# Mutating a nanobody against a Heliorestis nuclease domain

The target was a Heliorestis protein containing a Phage-Barnase-EndoU-ColicinE5/D-RelE like nuclease 3 domain, and the sequence used may represent just one domain. The binding site combined several strands with their neighboring loops, offering both hydrophobic and charged side chains.

Target sequence: MKKRIFDPSSRDIQIVGELDLEKVKSLVGVQFPEATVYIYPGAIKHIKKKHADIFETHYFFIPEIIVAPDYIGKNPKEPASIELYKRLNPTLLVAVKLSPKGYLHLSSFYDLDNAEHKIQKRLRTGRIVPYK

Starting nanobody: QVQLVESGGGLVQPGGSLRLSCAASGIIFSAHNPGWYRQAPGKQRELVARSFRSGGTFYADSVKGRFTISRDNDKSTVYLQMNSLKPEDTAVYYCNIDLINDRTLRVRESWGQGTQVTVSS

Folding the sequences together gives this model.
Amino acid sequence: MKKRIFDPSSRDIQIVGELDLEKVKSLVGVQFPEATVYIYPGAIKHIKKKHADIFETHYFFIPEIIVAPDYIGKNPKEPASIELYKRLNPTLLVAVKLSPKGYLHLSSFYDLDNAEHKIQKRLRTGRIVPYK
Amino acid sequence: QVQLVESGGGLVQPGGSLRLSCAASGIIFSAHNPGWYRQAPGKQRELVARSFRSGGTFYADSVKGRFTISRDNDKSTVYLQMNSLKPEDTAVYYCNIDLINDRTLRVRESWGQGTQVTVSS
């Protein structure tokens, strides 16, 4: 099952990737109960409302961003959430959040404005670290 | 067709224990994520516990330390051991399974009919 991409028109909950839980724990100190990341149809709807152009042209990168981001960090406003950054021209951000149902789900997907400035700032403050 | 049959509900005094069982048929049980939900009168159905096919577990805060989910893939059965029961645990308990299709990447829910648990003196 290589390169299977979720169907953005589906009304079903779908799998979008799997986190490396040991790496996430070592890099950002967060322990999740399960590696599988899901996307809910409501999240697709919200992303399309806010970021239609980037979604339509880049949604198929979401699995790659989950498996192999360039940077990872914690969302400072959401303690059960992580942010995954990938330089794909533009730089894309995927936010993943632990739900009350115990599932990890994609909560945000967008291109990062002023990406190089923000990345350097977030690296200096420790908000993100390289994904090694 | 997926069928889920719960058992083990009943009446118990506060501080008591019950073990719920849910037998599944019509699926490869080990490939999916079974769980337990509950619904008290006048309330919305809420997650109690989930067993992931990877071996991980998740519990609602209200039951942590008192309830234990386990699974037996050979018997296609998920269990909920409920200890230190409280009156607020009174609800209909529903077996759920989240059916994972790795080919289509889609997840669909299947539900049992429920078993009543009543915690009362």

All structures and outcomes here were computed, not measured. Numbering runs sequentially along each chain, without an antibody scheme. Every mutation was made in the binder's working design, meaning the best one so far.

## Trial 1

Serine 54 to asparagine and phenylalanine 58 to tyrosine changed CDR2. Ser54 had hydrogen-bonded to target Glu34, and Phe58 had rested against target Pro33, Pro100, Lys101 and Gly102.

With these mutations, the complex was predicted to form far less readily. No reliable pose emerged, so neither mutation could be singled out.

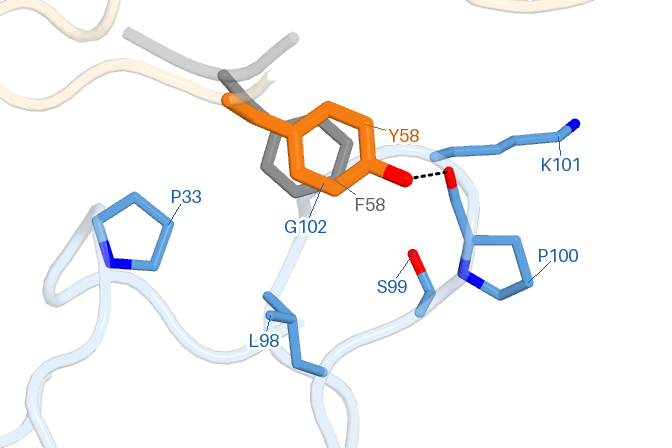
Phenylalanine 58 to tyrosine, with the old side chain gray, the new one orange, and target residues including Pro33 and Lys101 blue. Each close-up shows one of several predicted models, with close polar atoms joined by dashes; some don't hold up in repeat predictions, and the text doesn't count them.

## Trial 2

In CDR3, aspartate 102 went to proline, valine 107 to isoleucine and arginine 108 to threonine. Asp102 had grazed target Ile15, and Arg108 had formed a salt bridge with target Asp12. Val107 had paired backbones with target Ile13, touching it and Tyr38.

Following these mutations, the modelled complex was less stable, and its geometry uncertain. Proline may have constrained the loop, or the lost charge may have mattered.

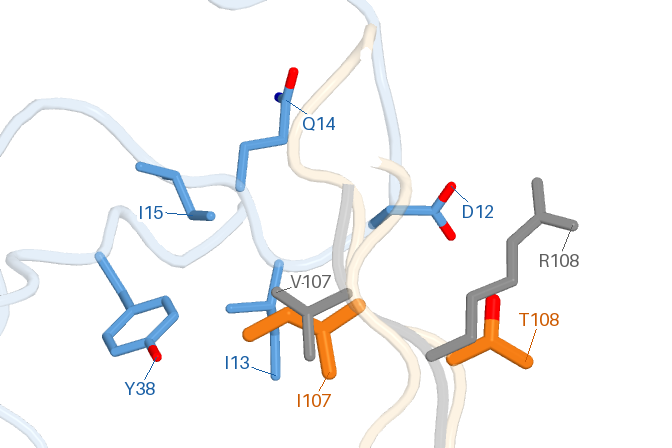
Valine 107 to isoleucine and arginine 108 to threonine, overlaid on the earlier pose near target Asp12, Ile13 and Tyr38.

## Trial 3

Leucine 99 to isoleucine accompanied leucine 105 to glycine, both in CDR3. Leu99 had no consistent target contact. Leu105 had nestled against target Arg4, Ile5 and Ile15, also pairing backbones with Ile15.

Applied to the working design, the pair strongly disfavored predicted binding and left no dependable pose. Glycine removes the side chain and loosens the backbone, so it plausibly weakened both interactions.

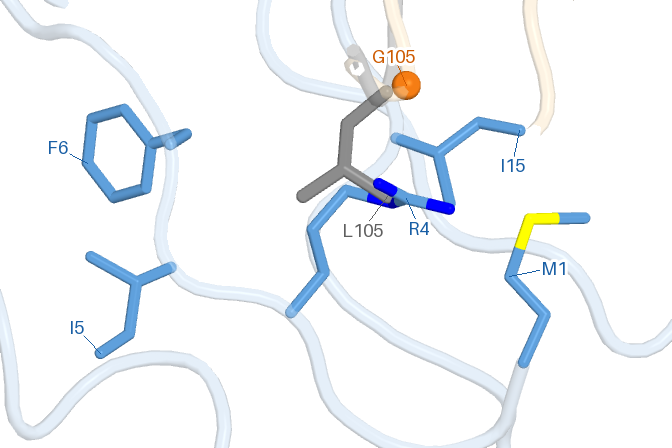
Leucine 105 to glycine beside target Arg4, Ile5 and Ile15.

## Trial 4

Phenylalanine 58 went to alanine and leucine 105 to arginine. The ring had covered target Pro33 and Pro100 through Gly102, while the leucine had met target Arg4, Ile5 and Ile15.

Carrying both, the computed complex appeared much less stable than the working design and could not be placed reliably. Two hydrophobic contacts were probably compromised, and the new positive charge may have been unwelcome near target Arg4.

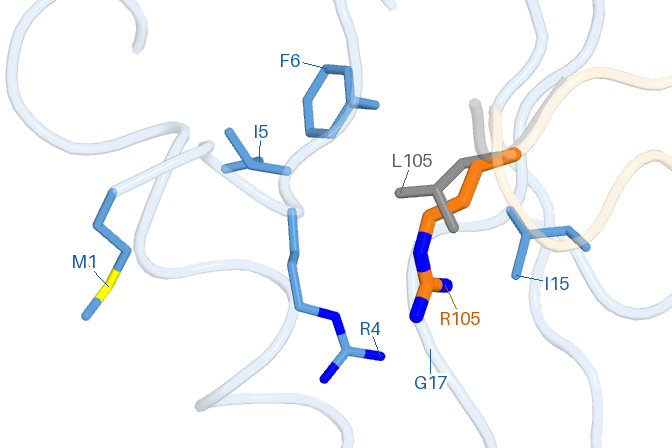
Leucine 105 to arginine near target Arg4, Ile5 and Ile15.

## Trial 5

Aspartate 102 to arginine came with leucine 105 to alanine. Asp102 had only brushed target Ile15, which Leu105 had engaged through both side chain and backbone.

Predicted binding suffered. Arg102 lay against target Ile15 and hydrogen-bonded to Thr36, while Ala105 touched target Gln14 and Ile15 but lost the backbone bond. Binder Val107 also lost its backbone bond to target Ile13, and binder Arg106 its salt bridge to target Asp7.

Binder Arg50, Phe58 and Ile100 gained contacts with target Lys101, Leu98 and Tyr38, respectively. These apparently could not compensate for a loosened CDR3.

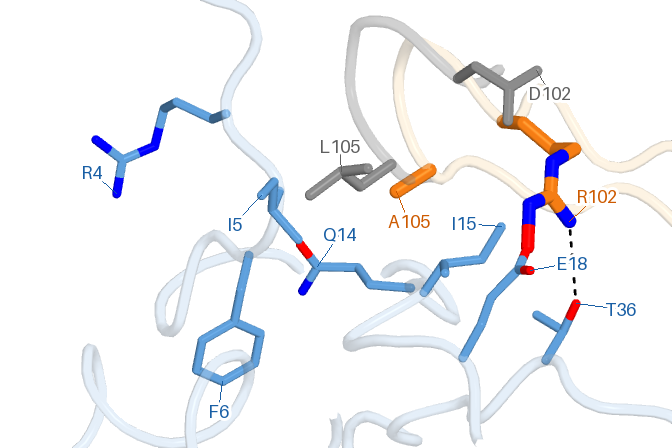
Leucine 105 to alanine and aspartate 102 to arginine near target Gln14, Ile15 and Thr36.

## Trial 6

The mutations were phenylalanine 52 to arginine, leucine 105 to alanine and arginine 108 to tyrosine. Phe52, in CDR2, had contacted target Pro33, Glu34, Gly102 and Tyr103. Leu105 had sat against target Ile5 and Ile15, and Arg108 had paired with target Asp12.

The complex was expected to form much less readily, and no clear arrangement was found. Giving up an aromatic ring, a leucine and a salt bridge together may have left too little support.

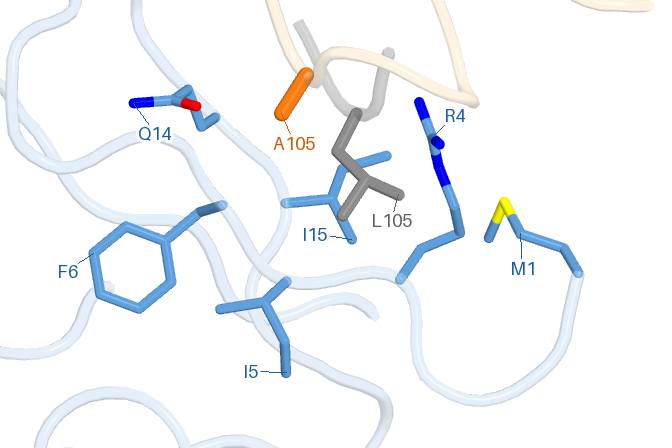
Leucine 105 to alanine, overlaid on the earlier pose near target Ile5 and Ile15.

## Trial 7

Glycine 56 went to serine, arginine 103 to valine and leucine 105 to glycine. Gly56 had skimmed target Pro33. Binder Arg103 had made a backbone hydrogen bond to target Arg4, which Leu105 also touched.

After these mutations, the predicted complex was less stable and had no settled pose. Losing the leucine was again a possible cause, though nothing in the contacts explained why the drop was milder than in trial 3.

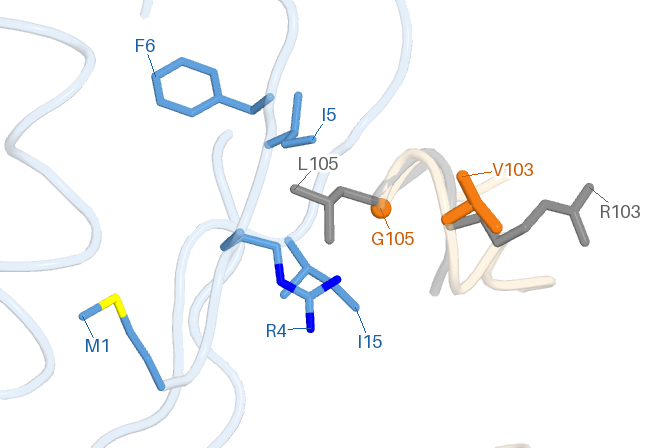
Leucine 105 to glycine and arginine 103 to valine near target Arg4, Ile5 and Ile15.

## Trial 8

Arginine 53 and arginine 106 each went to serine. Arg53 had no regular partner, whereas Arg106 had formed salt bridges with target Asp7 and Asp12.

In the working design, this pair heavily disfavored computed binding, with no trustworthy pose. Serine is short and neutral, so position 106 probably lost its hold on the acidic loop, although position 53 could also have contributed.

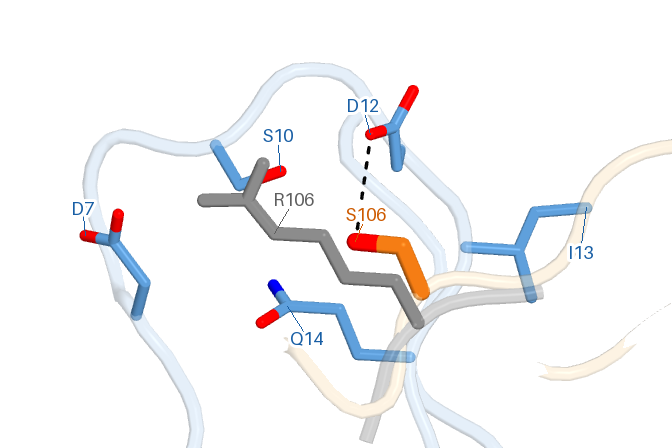
Arginine 106 to serine near target Asp7 and Asp12.

## Trial 9

Phenylalanine 58 to glutamine was combined with arginine 103 to glutamate. Phe58 had leaned on target Pro33 and Pro100 through Gly102, and Arg103 had bonded to target Arg4 through the backbone.

The modelled complex appeared far less stable than the working design, and its orientation was unresolved. Flexible, polar glutamine was probably a poor substitute for a ring against prolines. The charge reversal's role remained unknown.

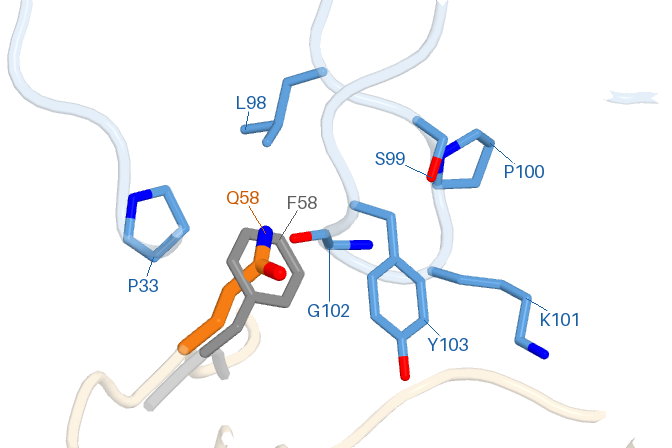
Phenylalanine 58 to glutamine beside target Pro33, Pro100 and Lys101.

## Trial 10

Arginine 53 went to tyrosine and phenylalanine 58 to serine. Of the two original residues, only Phe58 had steady contacts, with target Pro33 and Pro100 through Gly102.

Predicted binding suffered badly, and no convincing pose remained. Serine was presumably too small to cover that surface, and a ring at 53 did not make up for it.

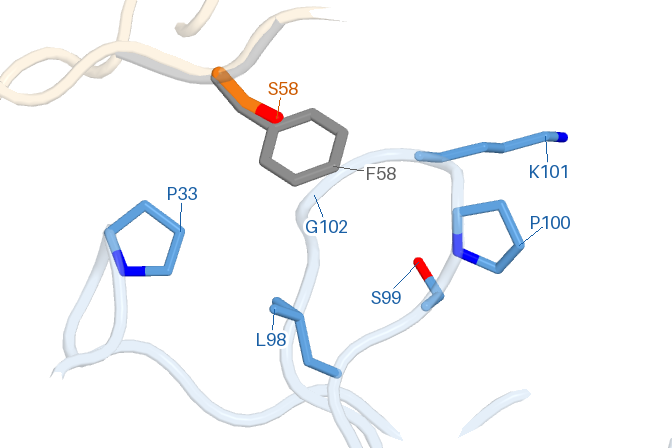
Phenylalanine 58 to serine, overlaid on the earlier pose near target Pro33 and Pro100.

## Trial 11

This trial combined phenylalanine 58 to threonine, aspartate 98 to asparagine and leucine 105 to tyrosine. Asp98, in CDR3, had touched and hydrogen-bonded to target Tyr103. Phe58 and Leu105 had occupied their patches around target Pro100 and Ile15.

The complex was predicted to form far less readily, without a credible pose. Threonine may have been too small for one patch and tyrosine too bulky for the other.

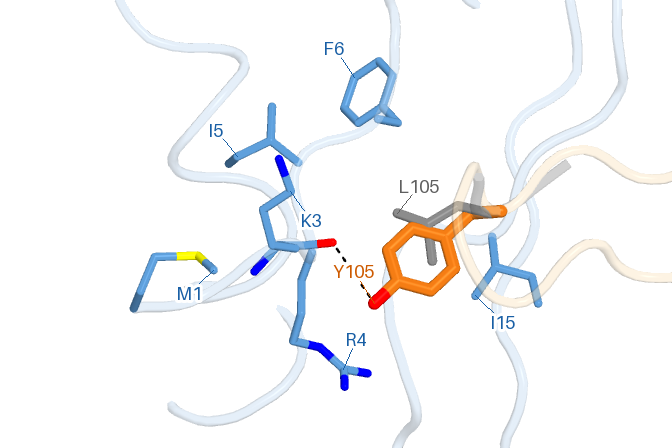
Leucine 105 to tyrosine near target Arg4, Ile5 and Ile15.

## Trial 12

Serine 54 to arginine joined phenylalanine 58 to glutamine. Ser54 had bonded to target Glu34, and Phe58 had lain against neighboring Pro33 and the Pro100 loop.

Following the change, the computed complex was much less stable and its pose indeterminate. Arginine could in principle pair with glutamate, but this second result with Gln58 suggested that the missing ring mattered more.

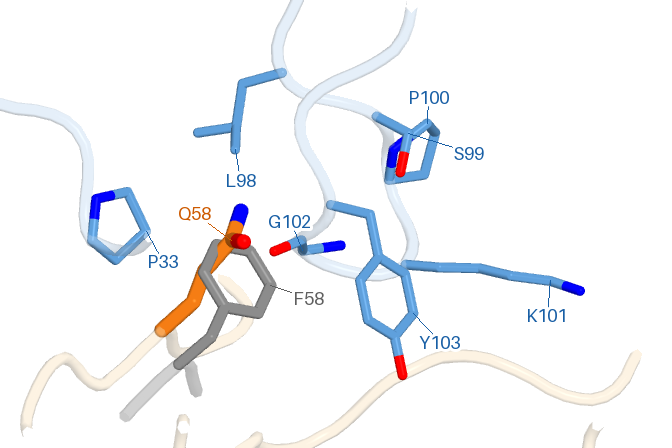
Phenylalanine 58 to glutamine near target Pro33 and Pro100 through Tyr103.

## Trial 13

Glycine 56 went to leucine and leucine 105 to isoleucine. Gly56 had made only glancing contact with target Pro33, while Leu105 had fitted against target Arg4, Ile5 and Ile15.

Applied to the working design, these mutations sharply disfavored predicted binding and gave no reliable placement. Isoleucine branches closer to the backbone than leucine and may have fitted poorly, or Leu56 may have crowded CDR2.

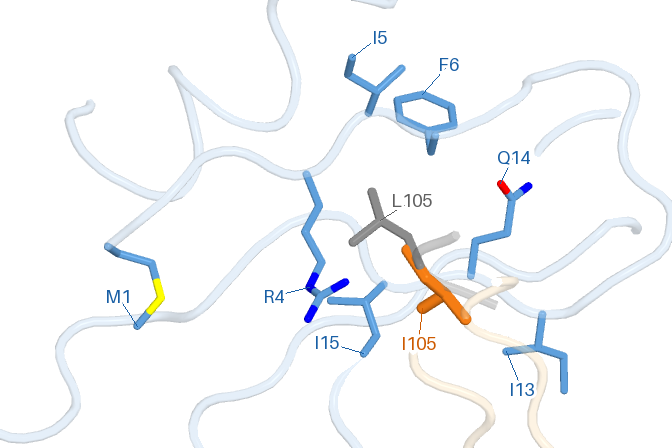
Leucine 105 to isoleucine beside target Arg4, Ile5 and Ile15.

## Trial 14

Arginine 50 to asparagine and serine 54 to glycine both altered CDR2. Arg50 had touched and hydrogen-bonded to target Tyr103, and Ser54 had bonded to target Glu34.

Carrying these, the modelled complex appeared far more stable, and the variant became the working design. Asn50 hydrogen-bonded to the backbone of target Lys101, and Gly54 used its own backbone to bond to Glu34. Binder framework residue Tyr37 now touched target Lys101, and binder Arg53 gained a salt bridge with target Glu18.

Smaller residues may have let CDR2 settle better, and removing a positive charge near target Lys101 may have helped. The two contributions were not separated.

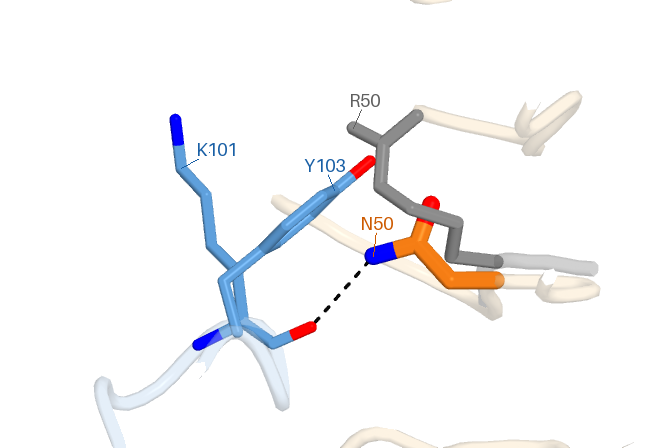
Arginine 50 to asparagine beside target Lys101 and Tyr103.

## Trial 15

Asparagine 33 to arginine, in CDR1, came with leucine 105 to isoleucine. Asn33 had hydrogen-bonded to target Tyr38, and Leu105 had paired backbones with target Ile15.

Computed binding suffered greatly, and the pose shifted. Arg33 formed a salt bridge with target Glu34 and hydrogen bonds with Tyr38 and Tyr103. Ile105 now paired backbones with target Ile13 and touched Tyr38 and Tyr103, while binder Arg103 took over the bond to target Ile15.

CDR3 had seemingly slipped by two residues. Binder Arg106 lost its bridge to target Asp7, and binder Gly54 its bond to target Glu34. The new contacts apparently could not offset that displacement.

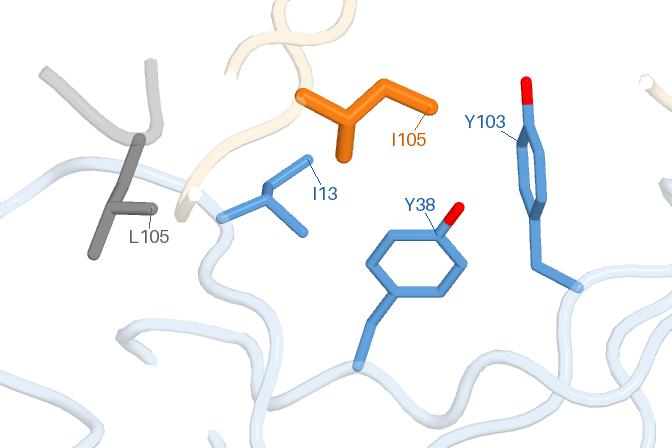
Leucine 105 to isoleucine near target Ile13, Tyr38 and Tyr103, with the earlier binder overlaid on the new pose.

## Trial 16

Phenylalanine 58 went to tyrosine, aspartate 98 to valine and arginine 106 to lysine. Phe58 had by now been touching only target Pro100 through Gly102. Asp98 had bonded to target Tyr103, and Arg106 had bridged target Asp7 and Asp12.

The complex was predicted to form more readily, making this the working design. Tyr58 added target Pro33 to the ring's contacts, Val98 rested on target Tyr103 without a hydrogen bond, and Lys106 kept only the Asp12 bridge. Binder Asn33 and Val107 gained contacts with target Tyr103 and Gln14, respectively.

Valine may have spared the cost of burying a charge against an aromatic ring, though no mutation was isolated. Tyr58's presence here suggested that trial 1's drop involved Asn54 or the surrounding residues.

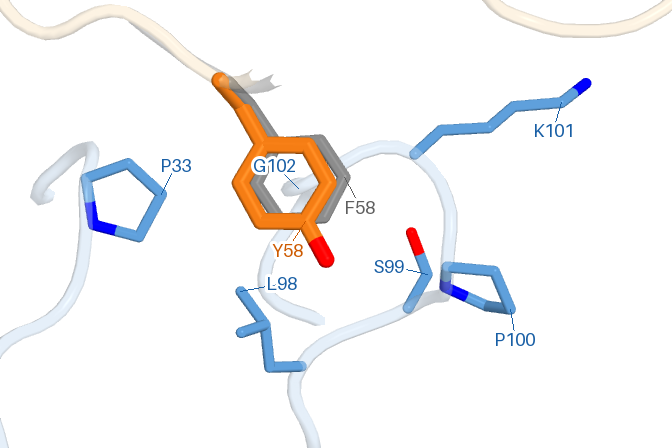
Phenylalanine 58 to tyrosine near target Pro33, Pro100 and Lys101.

## Trial 17

The mutations were glycine 54 to serine, valine 98 to aspartate and lysine 106 to arginine. Gly54 no longer had a steady contact, Val98 had touched target Tyr103, and Lys106 had paired with target Asp12.

Following these reversions, the predicted complex was far less stable. All three residues recovered their original contacts, and binder Arg108 regained a bridge to target Asp12. However, binder Asn33, Arg53 and Ile100 lost their contacts with target Tyr103, Glu18 and Ile15, respectively.

Extra polar bonds did not guarantee a better fit. Because Asp98 and Arg106 had both been present in trial 14, Ser54 was a reasonable suspect.

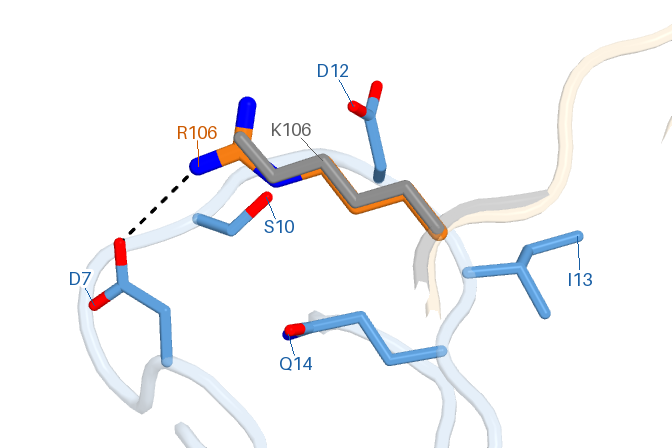
Lysine 106 to arginine near target Asp7 and Asp12.

## Trial 18

Phenylalanine 52 went to threonine, tyrosine 58 to glutamine and lysine 106 to threonine. The rings had together covered target Pro33, Glu34 and Pro100 through Tyr103, while Lys106 had paired with target Asp12.

Applied to the working design, the trio strongly disfavored modelled binding and left the pose undefined. Removing both rings and a salt bridge probably weakened CDR2 and CDR3 at once.

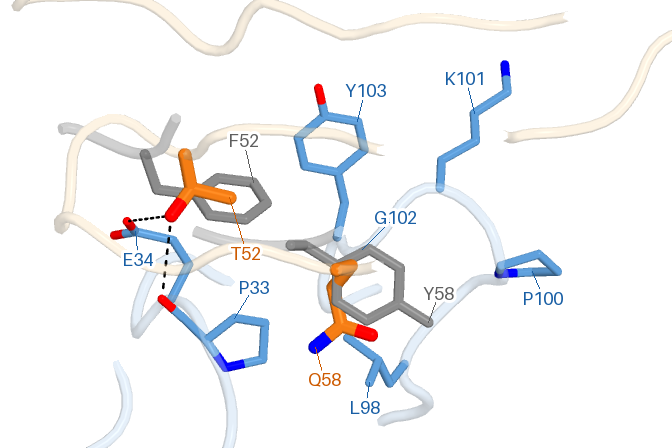
Tyrosine 58 to glutamine and phenylalanine 52 to threonine near target Pro33, Gly102 and Tyr103.

## The final design and what the target favored

The best design came from trial 16 and carried Asn50, Gly54, Tyr58, Val98 and Lys106. Its interface was modelled with confidence, and its predicted binding was far better than the starting nanobody's.

Final sequence: QVQLVESGGGLVQPGGSLRLSCAASGIIFSAHNPGWYRQAPGKQRELVANSFRGGGTYYADSVKGRFTISRDNDKSTVYLQMNSLKPEDTAVYYCNIVLINDRTLKVRESWGQGTQVTVSS

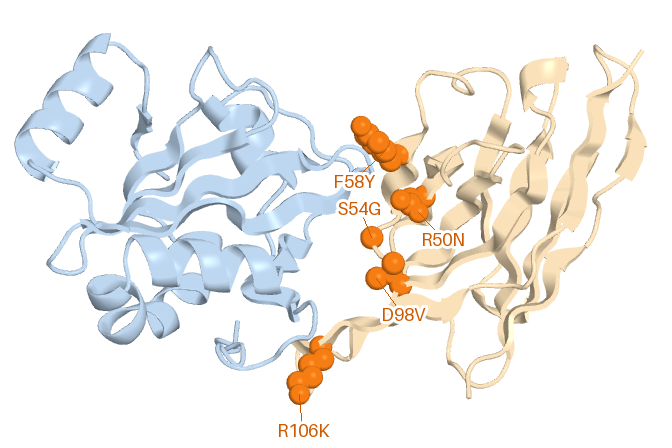
The final complex, with the target pale blue, the binder pale orange and side chains differing from the start as orange spheres.

The predictions favored aromatic rings at binder positions 52 and 58, covering target Pro33 and the Pro100 loop, with framework Tyr37 and Leu47 against target Lys101. They also favored compact Asn50 and Gly54, with binder Arg53 reaching target Glu18. Uncharged binder Asn33 and Val98 suited target Tyr38 and Tyr103.

In CDR3, they favored Leu105 and Val107 pairing backbones with target Ile15 and Ile13, supported by binder Ile100, plus a positive side chain at 106 facing target Asp12.

They argued against replacing Leu105, even with isoleucine, losing either CDR2 ring, neutralizing position 106, or gaining polar bonds at the expense of CDR3's alignment. Since every trial combined mutations, these preferences remained inferences about individual positions.